Student: The starting design is a 90-residue minibinder against a Gp5/Type VI secretion system Vgr protein OB-fold domain-containing protein from Comamonadaceae.

Target: MAIPQRNTPAASPVQGSVRVGKILRIDSGGAAIVEIDDQPIPAEIAAHLPWPVPGQRVAVMQDAEEPALVLAAYPLREAAAMSNGQDSGVQSAGVGFDPTTGTLRIHAQRLDLTALGSVEIRCGDSVLRFNAQGSVVLEAQAITQSSIGPYRIEGASIDLN

Starting binder: SSALEEILEEIAKYYVRLGKFKSEEDALAFLNVGLDISIEIQKAGKLPSEEEFMALAKKYDPDGVLAGYEEHLKNLYNLMKNQYEFKKAQ

This is the structural model for those sequences.
Amino acid sequence: MAIPQRNTPAASPVQGSVRVGKILRIDSGGAAIVEIDDQPIPAEIAAHLPWPVPGQRVAVMQDAEEPALVLAAYPLREAAAMSNGQDSGVQSAGVGFDPTTGTLRIHAQRLDLTALGSVEIRCGDSVLRFNAQGSVVLEAQAITQSSIGPYRIEGASIDLN
Amino acid sequence: SSALEEILEEIAKYYVRLGKFKSEEDALAFLNVGLDISIEIQKAGKLPSEEEFMALAKKYDPDGVLAGYEEHLKNLYNLMKNQYEFKKAQ
Repeated sequence: MAIPQRNTPAASPVQGSVRVGKILRIDSGGAAIVEIDDQPIPAEIAAHLPWPVPGQRVAVMQDAEEPALVLAAYPLREAAAMSNGQDSGVQSAGVGFDPTTGTLRIHAQRLDLTALGSVEIRCGDSVLRFNAQGSVVLEAQAITQSSIGPYRIEGASIDLN
Repeated sequence: SSALEEILEEIAKYYVRLGKFKSEEDALAFLNVGLDISIEIQKAGKLPSEEEFMALAKKYDPDGVLAGYEEHLKNLYNLMKNQYEFKKAQ
């Protein structure tokens, strides 16, 4: 069925100016800091958009009377492959976010994390923490460790209860 | 808006390549509906119910392009709900 288009404008246009920026960081509450023309500005992330990652280019709607809003983000892995025309060699590395589960996945040949003070992985009351003084803490209600091969524990002393 | 349209076109191509949509036209309609609803949520300051969300999706898809994509729309609503509830828990 062919329905003639009357050139009626869509009912819900984006208002305000839209600029391209780069994500500098996203805090734990989902607020973003976006760099536009070398100036960091605070922005909210639109509800339909999976949270972008630092370094990702994004479209930001700026309105004089409301906070800036991140509307869209360039795909991370596809830009190099689509634009280059040669075999890029980028085949197995990437960062992916699954919006239906809220899952962040990282696939790389090597992951190198360095912090000046501490690194912490926490899920509720389960915690793995490294600090710069050289301690590592693993705390949880239960800990299971197993290996198919040897399991070795070495230290100047080992306290078991 | 020209930069936004370019980004949405790239996302639409990506979604078709992933098999999420049959065509770029369908993917673009979905992306624009999501964008329009998100702007309404920001202005209203609250999350709609699933019924209200589906009604908004029909409002912003008057040509019915997304009629075969109800599951995609429900997944979008779940994303919005999960992000909203995560923000409130902070």

How does it sit?

Tutor: Every structure and effect here is a prediction, with no binding measurements behind it. Binder helix 1 lays L4, I7, E10 and I11 along target residues L71 to P75. Helices 2 and 4 surround the target's H48 with L35, S38, L76, L79 and M80. Farther along helix 4, Q83 and F86 meet the target's W51.

Student: What does L79K do in helix 4, where the leucine rests against target H48?

Tutor: It is predicted to be neutral, so leucine stays. The pose shifts and lysine finds no lasting partner, suggesting that this contact with H48 is dispensable.

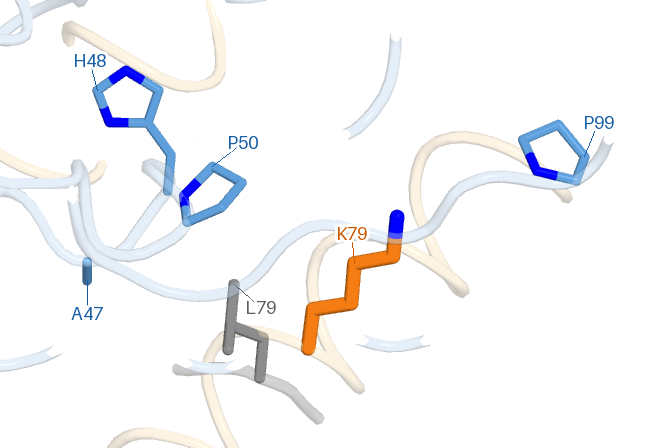
L79K, old side chain gray and new orange, with target A47, H48, P50 and P99 in blue. In every panel, a dashed line is a polar contact in that particular model; some don't hold up in repeat predictions, and the text doesn't count them.

Student: And H72D? That helix 4 histidine has no stable contact with the target.

Tutor: Computed binding goes up, making this the best design so far. Aspartate has no stable contact either, although the binder shifts and its I39 reaches target P13. The contacts offer no clear explanation.

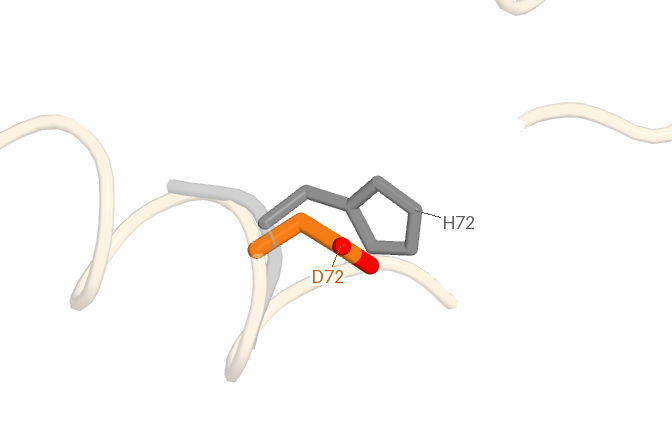
H72D, with the old binder overlaid on the new pose and no target residue nearby.

Student: S38 in helix 2 touches target A46 and hydrogen-bonds to the backbone and side chain of H48. What about S38V?

Tutor: That change is expected to hurt and is dropped. The mutant has no reliable pose, so any reason is tentative, but branched valine may crowd this target loop.

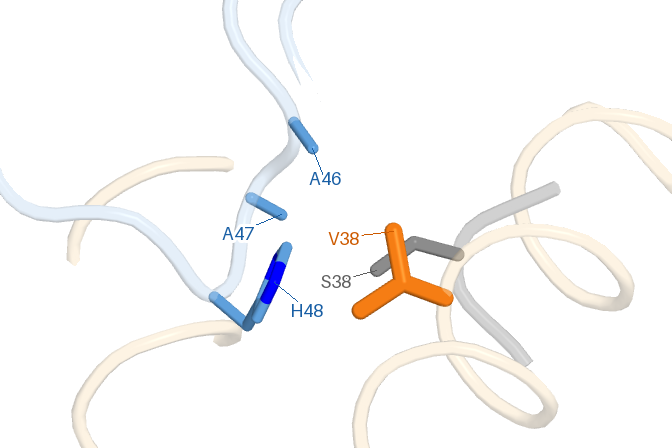
S38V beside target A46, A47 and H48.

Student: Q83 in helix 4 hydrogen-bonds to the target backbone at A47 and L49. How does Q83R fare?

Tutor: Predicted affinity is higher, and Q83R joins H72D. Arginine hydrogen-bonds to the backbone of target I45, A46 and L49 and lies against I45, A47 and W51. Its long reach and several donors probably suit the loop's carbonyl oxygens. The pose also adjusts, adding a hydrogen bond from binder E10 to target Y74.

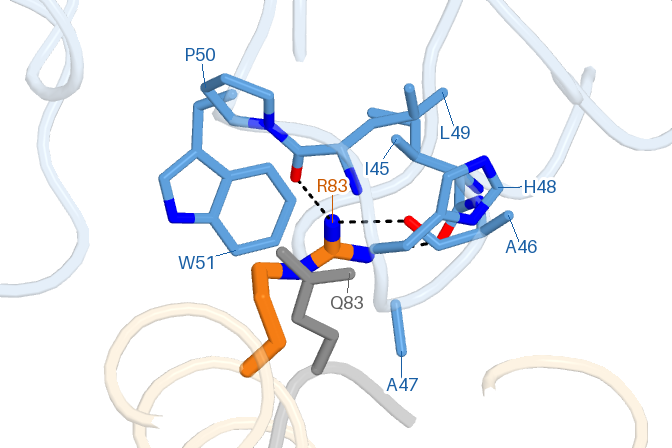
Q83R with the target stretch from I45 to W51.

Student: What about L18Y in helix 1, where leucine touches target P75?

Tutor: It is predicted to strengthen binding and is carried forward. Tyrosine spans target P75, L76 and R77, so the benefit plausibly comes from a larger ring covering more of that loop.

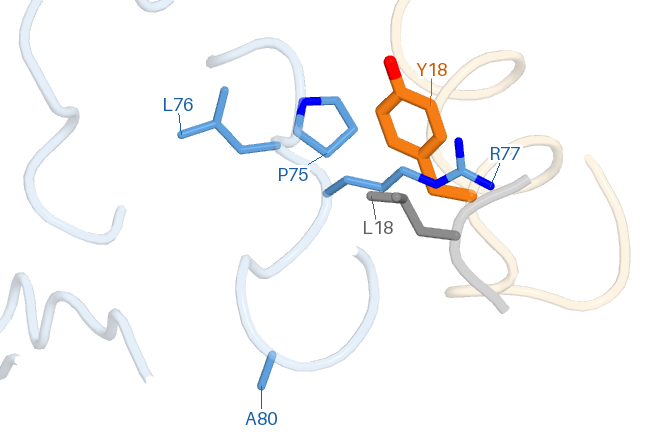
L18Y with target P75, L76, R77 and A80.

Student: Y60 in helix 3 hydrogen-bonds through its backbone to target R6. Does Y60H matter?

Tutor: Computed binding stays about level, and tyrosine remains. The shifted mutant has no persistent contact there, so the bond to R6 seems to contribute little.

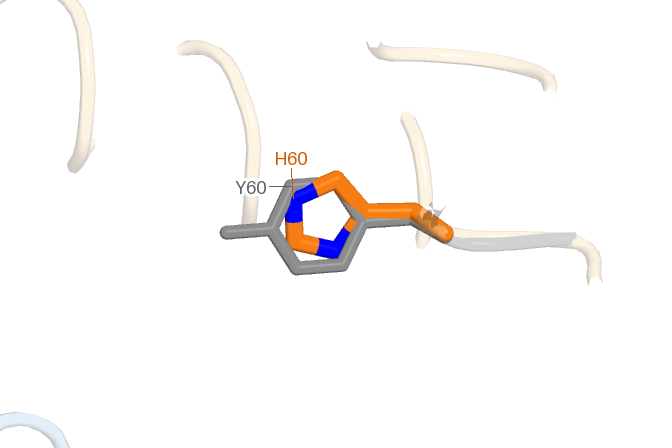
Y60H in overlay, with no target residue close enough to show.

Student: I11 in helix 1 now lies against target A72, A73 and Y74. What happens with I11A?

Tutor: Predicted affinity is lower, so isoleucine stays. The binder adopts a different pose, with alanine only grazing target A73 and P75. A methyl group is probably too small to seat the helix here.

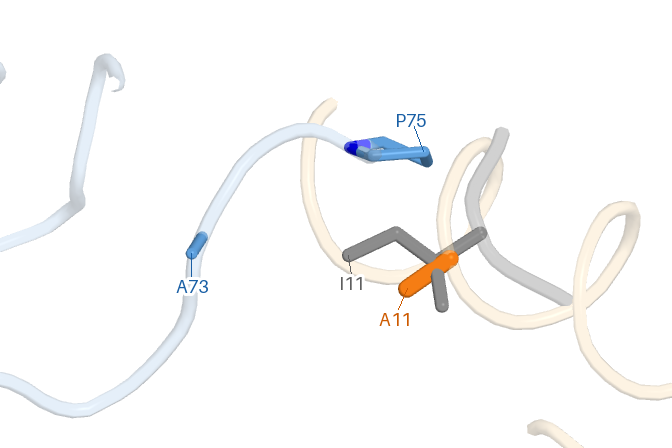
I11A in overlay, with target A73 and P75.

Student: And D63G, replacing a binder loop aspartate that touches target R6?

Tutor: The change is predicted to be neutral and is not kept. Glycine loses the contact, again suggesting that R6 is a minor partner.

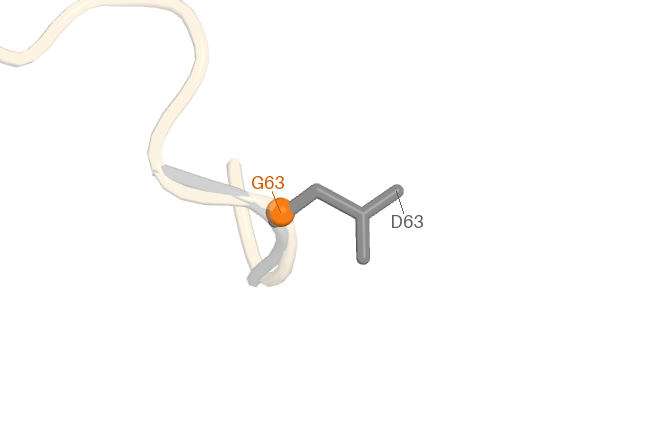
D63G in overlay, without any nearby target residue.

Student: L35 in helix 2 sits against target H48 and L71. What does L35R do?

Tutor: Computed binding goes down, and leucine is retained. Arginine touches target V14 and L71 but leaves H48, while binder E10 loses its hydrogen bond to target Y74. A charged group may fit poorly among these largely nonpolar neighbors.

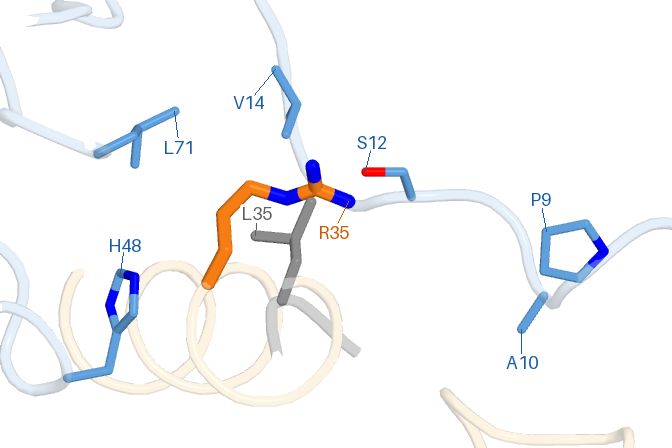
L35R with target residues including V14, H48 and L71.

Student: E9 in helix 1 has no regular target partner. How about E9I?

Tutor: Predicted affinity hardly moves, so the best design so far stands. Isoleucine finds no partner either, and the contacts gained and lost elsewhere apparently add up to little.

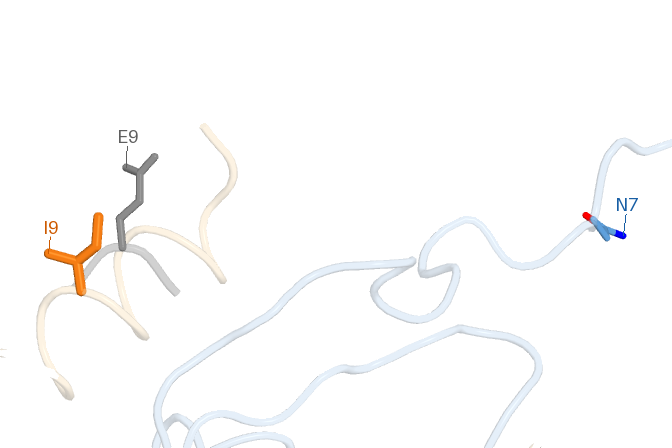
E9I with target N7.

Student: Back at binder I11, against target A72, A73 and Y74, what does I11V give?

Tutor: It is predicted to weaken binding and is set aside. Valine touches only target P75, and helix 1 loses contacts with target V18 and V20 and its hydrogen bond to Y74. Taken with alanine, this suggests that isoleucine's full length helps position the helix.

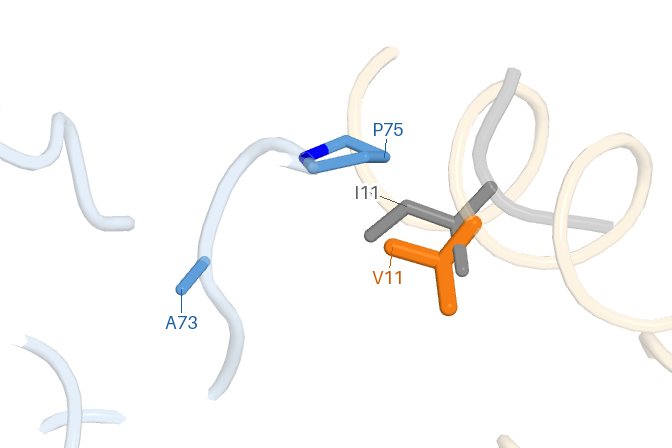
I11V in overlay, beside target A73 and P75.

Student: F86 in helix 4 contacts target G29 and W51. What about F86R?

Tutor: This change is predicted to be deleterious, so phenylalanine stays. Arginine still reaches W51 but loses G29. An aromatic ring probably covers that surface better than a flexible, charged chain.

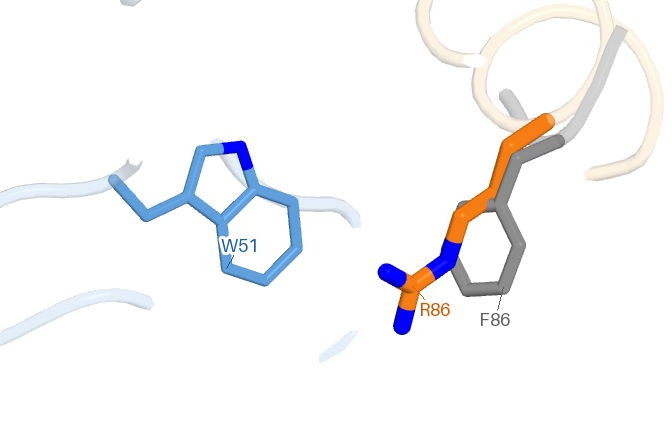
F86R in overlay, with target W51.

Student: S1, at the binder's tip, just brushes target P9 and V18. And S1D?

Tutor: Computed binding is essentially unchanged, and serine remains. Aspartate makes no lasting contact, but there was probably little to lose.

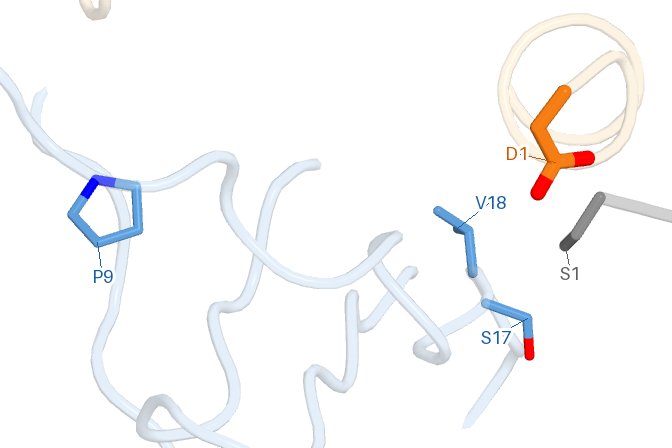
S1D with target P9, S17 and V18.

Student: L8 in helix 1 only skims target A72. What does L8A do?

Tutor: Predicted affinity is far lower, and the mutant is discarded. Alanine has no stable target contact, and the pose shifts: binder I7 leaves target V20 and A59, and binder E6 replaces E10 in bonding to target Y74. So light a direct contact hardly explains the drop; leucine may instead support the binder's own helix packing.

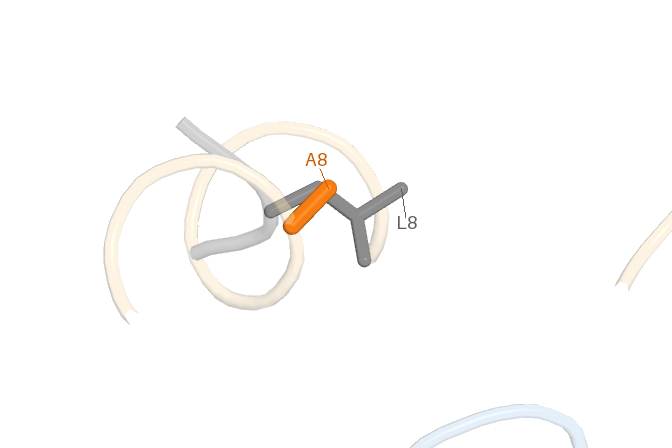
L8A in overlay, with no target residue in range.

Student: What about L4Y and S38A together? Binder L4 touches target P9, V18 and L71, while S38 hydrogen-bonds to target H48 and the A47 backbone.

Tutor: The pair is expected to help, and both are kept. Tyrosine lies against target V14, V18 and L71, while alanine rests on H48 without those hydrogen bonds. The ring may fill the nonpolar patch better, and alanine may fit where valine seemed too bulky. Neither change appears alone, so neither can take the credit.

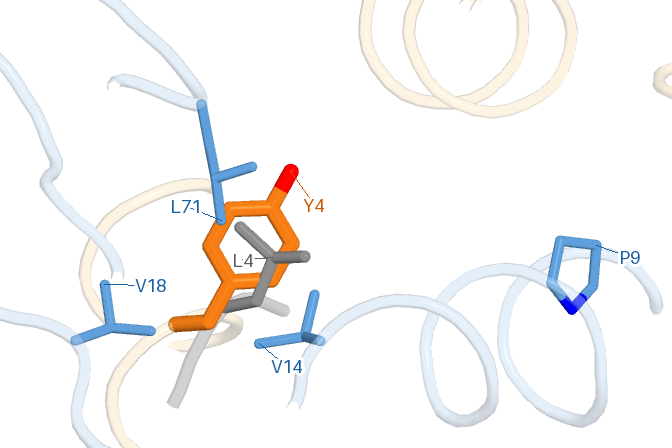
L4Y with target P9, V14, V18 and L71.

Student: Binder R83 hydrogen-bonds to the target backbone at I45, A46 and L49 and also touches A47 and W51. How does R83Y compare?

Tutor: Computed binding goes down, so arginine stays. Tyrosine touches only A47 and makes none of those bonds, which suggests that hydrogen bonding matters more here than bulk.

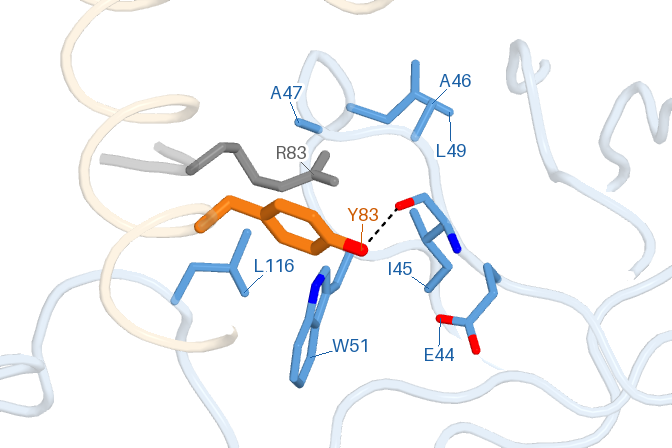
R83Y with target residues including I45, A46, A47, L49 and W51.

Student: Which design is best overall?

Tutor: The one carrying L4Y, L18Y, S38A, H72D and Q83R. Its predicted affinity is far higher than the starting design's, and its interface is modelled with confidence.

Final binder: SSAYEEILEEIAKYYVRYGKFKSEEDALAFLNVGLDIAIEIQKAGKLPSEEEFMALAKKYDPDGVLAGYEEDLKNLYNLMKNRYEFKKAQ

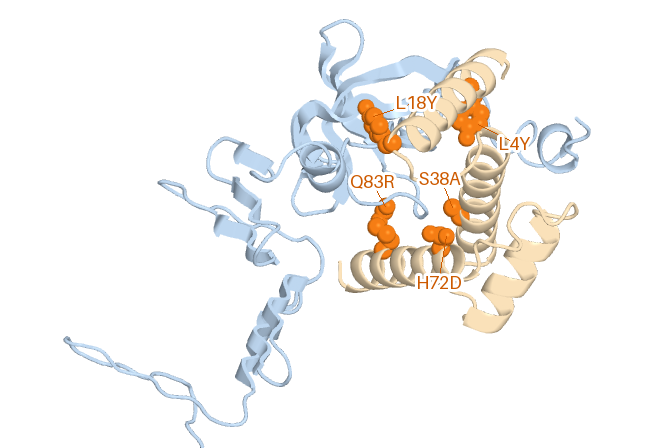
The final complex, target pale blue and binder pale orange, with changed side chains as orange spheres.

Student: So what does this target want from a binder?

Tutor: The predictions favor substantial nonpolar or aromatic side chains along helix 1: isoleucine at 11 against target A72 to Y74, tyrosine at 18 over P75 to R77, and leucine at 8, probably as internal support. They also favor tyrosine at 4 on target V14, V18 and L71, at least when paired with alanine at 38.

Around target H48, they favor leucine at binder position 35 and a small residue at 38. Arginine at 83 supplies donors for that loop's backbone, and phenylalanine at 86 covers target W51. Aspartate at 72 is favored for unclear reasons.

They argue against shrinking binder positions 8 or 11, putting valine at 38, placing arginine at 35 or 86, and trading the arginine at 83 for tyrosine.